# Editing a minibinder against a Kocuria NERD domain-containing protein

The target is a NERD domain-containing protein from Kocuria.

Target sequence: MRWDDLFADMEAQLAAERYRGVEMEAAELTRAETAEALLEDRFGAHLGSPARISLRGGRGLDGFVASAGAGWVVLEEQGHETLVPLAAVDWIEGLGVRRQSPEHRRRLGLPHAMRALATARAAVQLHLTSGPSVVLEGTIDRAGRDHLDLALHPSDEYRRRRSVRSIRTVPYGAVACVVAQNVGDGPDSV

Starting binder: SSYSLLEYARIYREHPLTFILALPEAILRASADDDDEDELNDEQLEIFAYYIRLMNRILAEEEAAQ

Predicted starting complex, target first:
């Protein structure tokens, strides 16, 4: 599929879903299929919609649903994207009840999302569930089935010249969210 | 109705996680391998990495021109 077709199709589907969503939500609720709904399918049905998410560790997000997949969602907040593992979510406010059909569900889960970030050499802030101020800044060197290795960036002011590098191994269960840095602005852009 | 490579690079800059996470899914679906595999093989990962490097190169060239 071409990239422009993909993005244009997503925008058209979001517009159509908003127009049709009230009728479909009512029909789905009267059929009483709520007991089998997966949270990821509800996010997938509400691309472009606002949501507030509370994360383990006390951090909150307030943004628009940009994409969703198996075990994860991406929110957009004022020009920044944040990847959220669904297992890190305490609660969500503003998410509608309609669900995406399983056949339209994205196939790649959280470990593969992390592997994509590692392959892309994305510069990230990794927020941990241990507290709202516990943040690691770096590049994902590799991603395994249940953990990632983050190569920490030196601080701007004095550590870039000393080439001090540290690796942190982080299990996915300790990740509250992953905040993307601006592309091409990171200290490790190569 | 098609986006240029420069327009894709600007989308990548503005929506990096959406772009990075959508591309592997598109590569997976474009491959006609219906073996119930839910991950990219080494060749598909190289295609993904190539496009990311291309996006970064285009953005670096645009920034250097201005």
């Amino acid at each position: 599929m071409r990239w422009d077709d993909l993005f244009a199709d997503m925008e058209a589907q979001l517009a159509a879903e908003r127009y049709r969503g009230v009728e479909m939500e009512a029909a789905e609720l009267t059929r009483a299929e709520t007991a089998e709904a997966l949270l990821e399918d509800r996010f997938g049905a509400h691309l472009g919609s606002p949501a507030r998410i509370s994360l383990r560790g006390g951090r909150g997000l307030d943004g628009f649903v940009a994409s969703a997949g198996a075990g994860w969602v991406v929110l957009e907040e004022q020009g920044h994207e944040t990847l959220v593992p669904l297992a890190a979510v305490d609660w969500i406010e503003g998410l509608g009840v309609r669900r995406q059909s399983p056949e339209h569900r994205r196939r790649l889960g959280l470990p593969h999302a992390m592997r994509a970030l590692a392959t892309a050499r994305a510069a990230v802030q990794l927020h941990l569930t241990s507290g709202p101020s516990v943040v690691l800044e770096g590049t994902i060197d590799r991603a395994g089935r249940d953990h990632l290795d983050l190569a920490l960036h030196p601080s701007d002011e004095y550590r870039r010249r000393r080439s001090v590098r540290s690796i942190r191994t982080v299990p996915y269960g300790a990740v509250a969210c992953v905040v993307a840095q601006n592309v091409g602005d990171g200290p490790d852009s190569v | 109705s098609s986006y240029s490579l420069l327009e894709y690079a600007r989308i990548y800059r503005e929506h990096p996680l959406t772009f990075i996470l959508a591309l592997p899914e598109a590569i997976l679906r474009a491959s006609a391998d219906d073996d119930d595999e839910d991950e990219l093989n080494d060749e598909q990962l190289e295609i993904f990495a190539y496009y990311i490097r291309l996006m970064n190169r285009i953005l670096a060239e645009e920034e250097a021109a201005q």

All structures and binding effects here are computed rather than measured, so they may be mistaken.

## 1. What does Y8F+L23R do to the starting design?

Predicted affinity stays about level. Without its hydroxyl, binder residue 8 settles against target Met1, while position 23 has no lasting target contact as leucine or arginine. The starting design remains the reference, the best design so far.

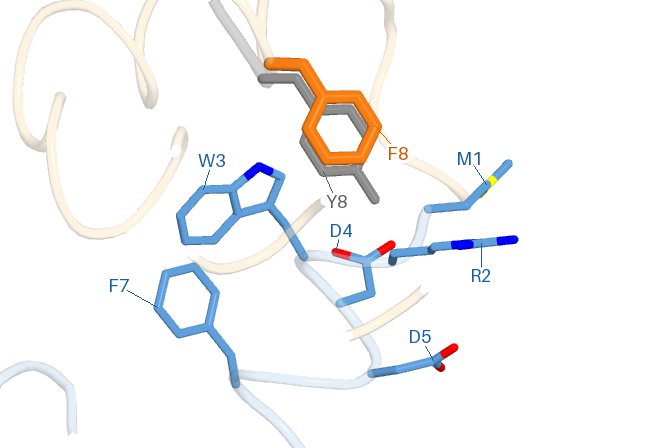
Y8F near target Met1, Trp3 and Phe7, with the old side chain gray, the new one orange and target residues blue. Each close-up shows one of several predicted models, with close polar atoms joined by dashes; a bond that most other predictions lack is treated as absent in the text.

## 2. How does E14R+Y51Q fare?

It ranks higher and becomes the reference. Binder Glu14 grazed target Gly79; Arg14 grazes target Glu76, whose negative charge may suit it better. Position 51 makes no steady contact before or after. The binder also shifts, so these faint contacts leave the gain largely unexplained.

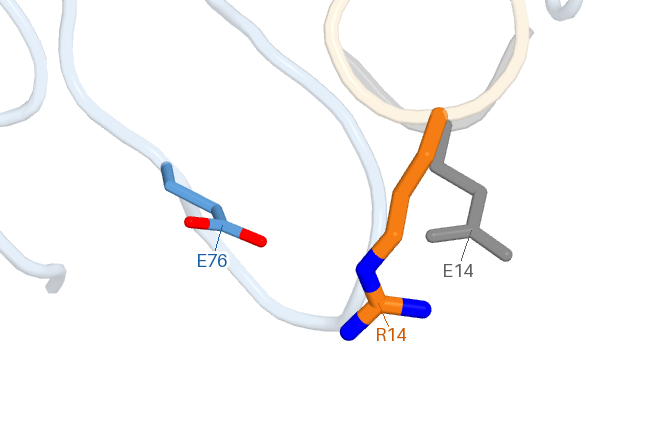
E14R beside target Glu76.

## 3. What happens with L17A+A22F?

Predicted affinity falls sharply. Binder Leu17 nestled among target Val74, Glu81, Thr82, Leu83 and Ala180, while binder Ala22 only brushed target Arg106. The variant cannot be placed reliably on the target. Alanine probably underfills the leucine's site, though the bulky phenylalanine may also interfere.

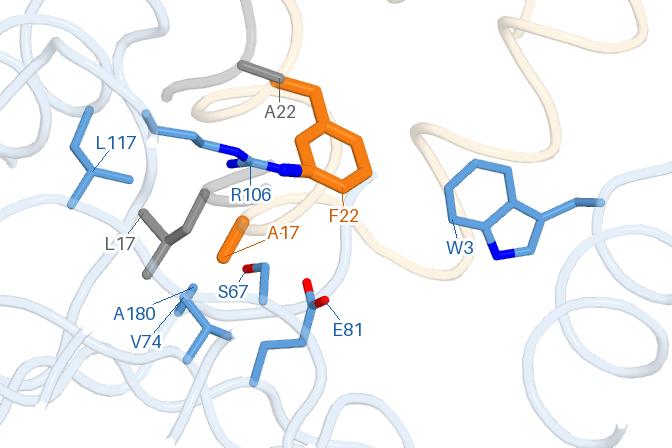
L17A+A22F with target Val74, Glu81, Arg106 and Ala180.

## 4. Where does L40V+F48V+A49T rank?

Lower than the reference. Binder Phe48 covered target Ala116 and Thr119, but valine reaches only Thr119, and binder Val40 and Thr49 merely skim the surface. Reduced nonpolar coverage is a plausible cause, as is the loss of binder Glu39's salt bridge to target Arg115.

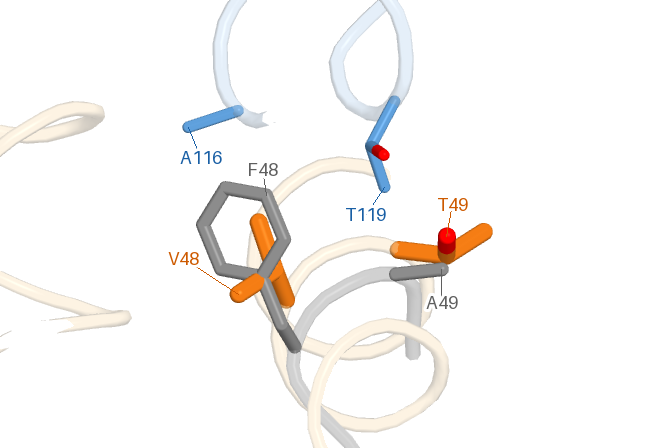
F48V+A49T beside target Ala116 and Thr119.

## 5. What should we expect from D36G+L45W?

This variant is predicted to bind more tightly, and both edits carry forward. Binder Leu45 hardly reached the target; Trp45 lies against target His112, Arg115 and Ala116. Its broad ring plausibly suits that helical face. Binder Gly36 stays peripheral but may loosen its loop, where Asp34 now pairs with target Arg107, so either edit could contribute.

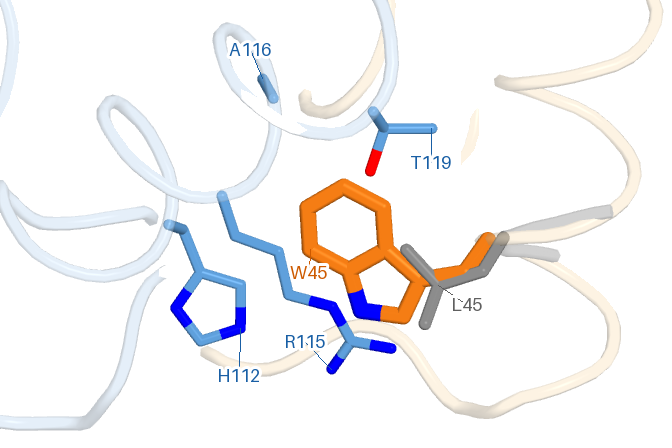
L45W with target His112, Arg115, Ala116 and Thr119.

## 6. What comes of shortening two acids with E25D+E39D?

The pair is expected to hurt. Binder Glu25 hydrogen-bonded to the backbone of target Arg107 and Leu108 and formed a salt bridge with Arg107; Asp25 only rests on target Arg106. Binder Asp39 hydrogen-bonds to target His112 but gives up the salt bridge to target Arg145. With charge preserved, reach seems to matter.

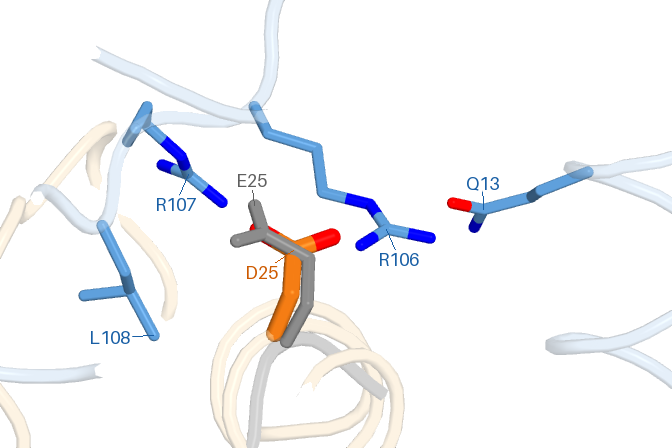
E25D near target Arg106, Arg107 and Leu108, with the old binder overlaid on the new pose.

## 7. How does E39W+W45D compare?

It is predicted to bind more weakly. Binder Trp39 takes over the patch that Trp45 covered, giving up the salt bridge to target Arg145, and binder Asp45 scarcely meets target Thr119. The binder shifts and loosens its hold on target Leu108. Apparently, covering the same patch from another position is not equivalent.

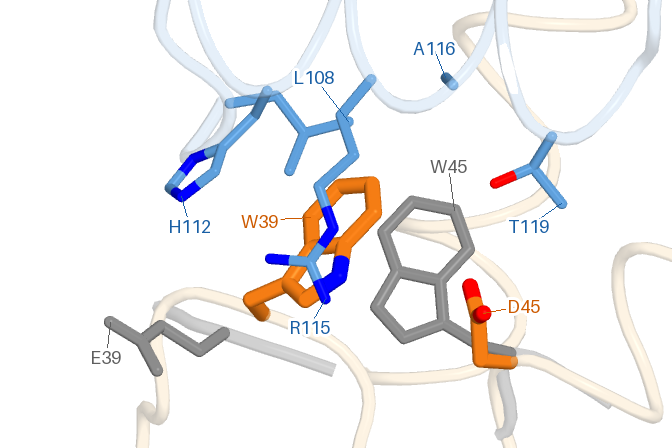
E39W+W45D near target His112, Arg115 and Ala116, with the old binder overlaid on the new pose.

## 8. What is the effect of L5D+R13K+D35E?

Predicted affinity rises, making this the reference. In the binder, Asp5 now brushes target Met1, Lys13 grazes target Val183 as arginine did, and Glu35 loses a faint contact with target Arg107. These marginal contacts do not explain the improvement.

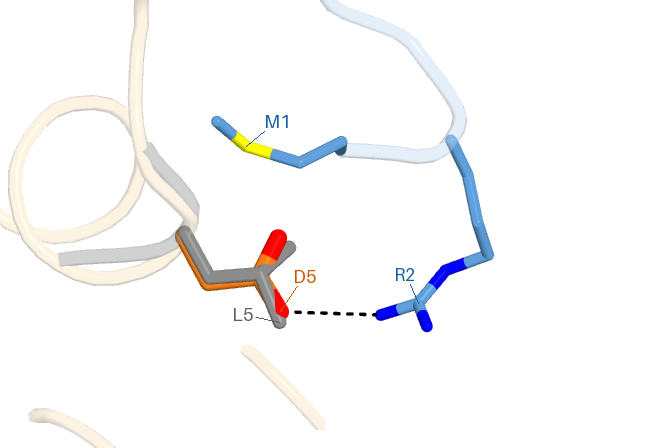
L5D near target Met1 and Arg2, with the old binder overlaid on the new pose.

## 9. Which way does Y12F+A22M+I52L go?

It ranks lower. Binder Met22 gains packing against target Ser67 and Arg106, and binder Leu52 spans target Thr119 and Ala120. However, binder residue 12 leaves target Val183, and binder Arg29 approaches the likewise positive target Arg106. Those costs may outweigh the added packing.

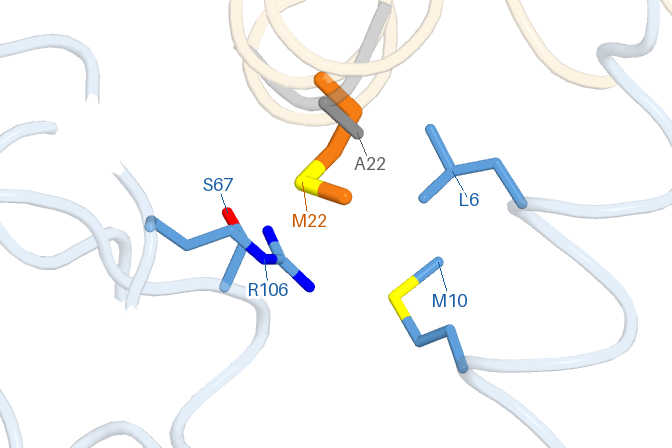
A22M with target Leu6, Met10, Ser67 and Arg106.

## 10. What follows from I27T+S31G?

The combination is predicted to be harmful. Binder Ile27 leaned on target Trp3, whereas the smaller, more polar threonine only skims target Leu6. Binder position 31 has no lasting contact either way. Lost hydrophobic packing is the likelier cause, although glycine could also alter the loop.

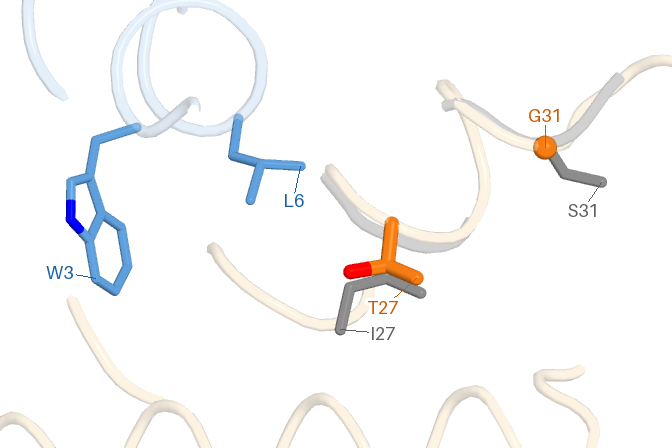
I27T+S31G with target Trp3 and Leu6.

## 11. How about W45Q+Q51D?

Predicted affinity falls. Binder Gln45 forfeits the tryptophan's packing on target His112, Arg115 and Ala116. Binder Gln51, by now hydrogen-bonded to target Trp3, trades that bond as aspartate for a salt bridge to target Arg2. The new charge pair seemingly cannot repay the losses.

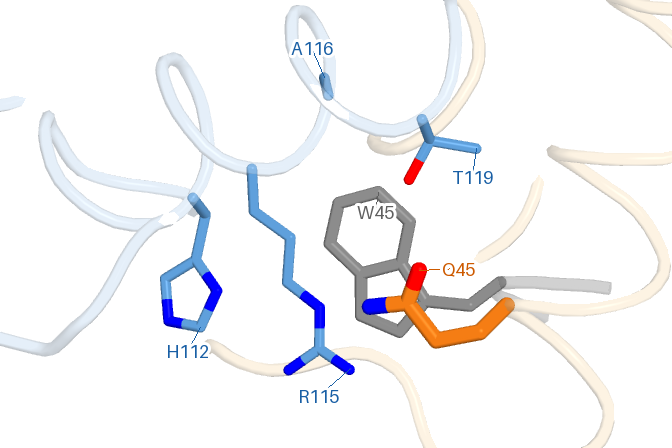
W45Q with target His112, Arg115, Ala116 and Thr119.

## 12. What does H15I+A49I bring?

These edits are expected to hurt. Binder Ile49 presses on target Thr119, while binder Ile15 loses histidine's light contact with target Glu76 and Glu81. The binder moves, gaining polar contacts through its Arg14 but pulling its Tyr12 and Pro16 off target Val183. That displacement may account for the decline.

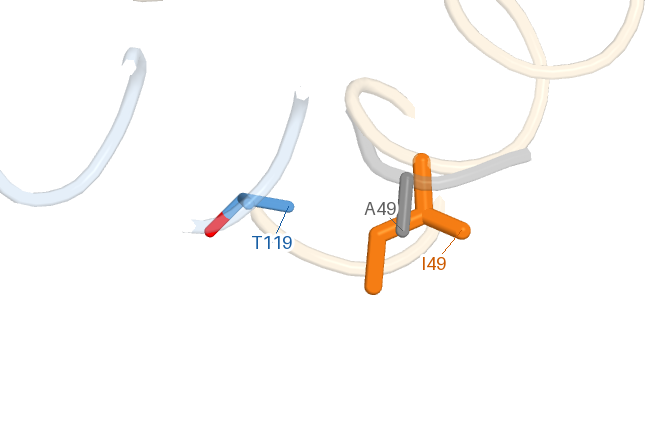
A49I beside target Thr119.

## 13. Where does D38T+N56D land?

About level: the edits are predicted to be harmless but are not kept. Binder Thr38 touches target Arg107 more lightly than aspartate did, and binder residue 56 still grazes target Val183. Neither original side chain appears essential.

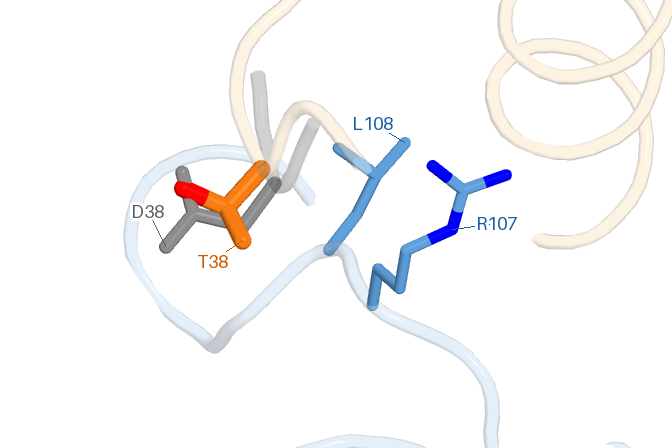
D38T beside target Arg107 and Leu108.

## 14. What do we get from I20F+W45Y?

The variant is predicted to bind far more weakly. Binder Phe20 keeps target Leu117 and Ala120 but exchanges Ala116 for Ala122. Binder Tyr45 hydrogen-bonds to target His112 and retains Arg115, yet it too leaves Ala116. Losing the fit around this small target residue may be costly, though the edits cannot be judged separately.

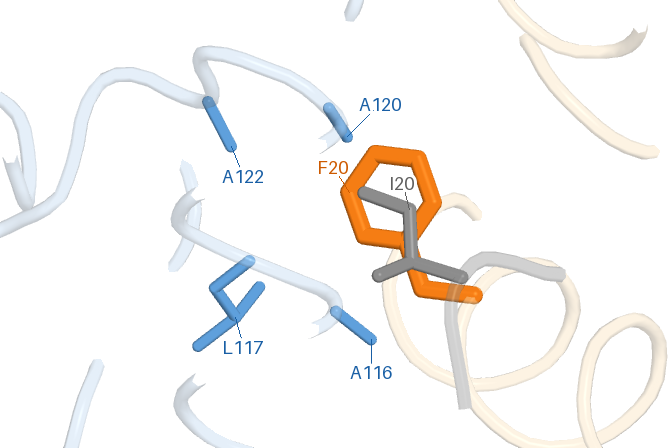
I20F with target Ala116, Leu117, Ala120 and Ala122.

## 15. How does E25I+I47V turn out?

It ranks lower. Binder Ile25 still lies against target Arg106 and Leu108, but its hydrocarbon side chain cannot accept hydrogen bonds from the target backbone. The shorter binder Val47 loses contact with target Trp3. Either loss could explain the result.

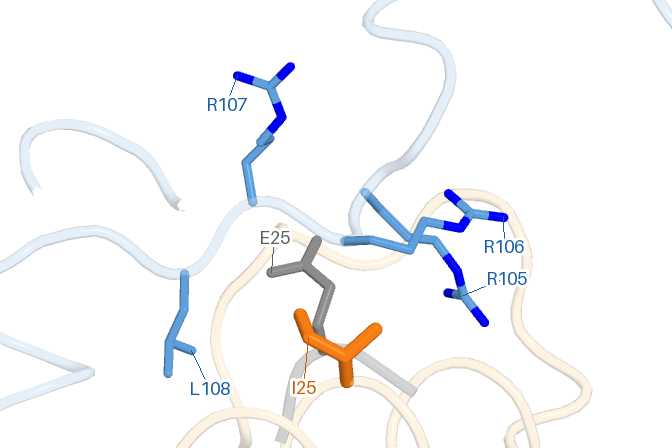
E25I with target Arg105, Arg106, Arg107 and Leu108.

## 16. What results from S31G+E37S+N56D?

Predicted affinity hardly moves, and the reference stands. Binder residue 37 keeps its hydrogen bond to target Arg107, presumably because it uses its backbone, which serine also supplies. Binder Gly31 and Asp56 make no sustained target contact.

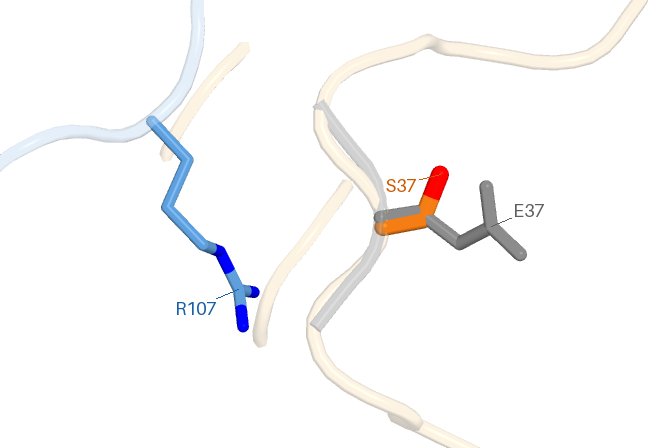
E37S beside target Arg107.

## What does this target want from a binder?

The best design comes from variant 8 and combines E14R+Y51Q, D36G+L45W and L5D+R13K+D35E. It ranks far higher than the start, with a confidently predicted interface.

Final binder: SSYSDLEYARIYKRHPLTFILALPEAILRASADDEGEDELNDEQWEIFAYQIRLMNRILAEEEAAQ

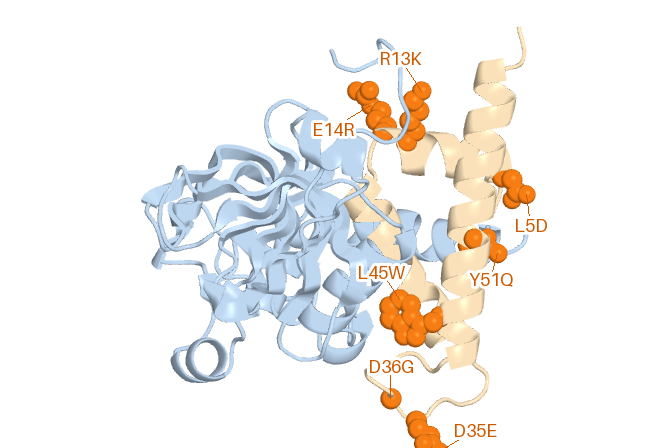
The final complex, with the target pale blue, the binder pale orange and side chains that differ from the start as orange spheres.

Because edits always came in groups, preferences at single positions are inferences. The predictions favor a well-fitted hydrophobic center: binder Leu17 among target Val74, Leu83 and Ala180, and binder Ile20, Trp45 and Phe48 around target Ala116. Positions 17 and 20 appear to suit sizable aliphatic side chains, and 45 and 48 broad aromatic rings. At the edges, binder Ile27 and Ile47 cover target Trp3, and binder Tyr12 meets target Val183.

They also favor polar groups with enough reach: binder Glu25 for the backbone of target Arg107 and Leu108, and binder Glu39 for target Arg145. Binder loop positions 37 and 38 seem more forgiving.

The predictions argue against shrinking the hydrophobic anchors, shortening those glutamates, making position 25 nonpolar, or adding bulk that gains new contacts while displacing established ones.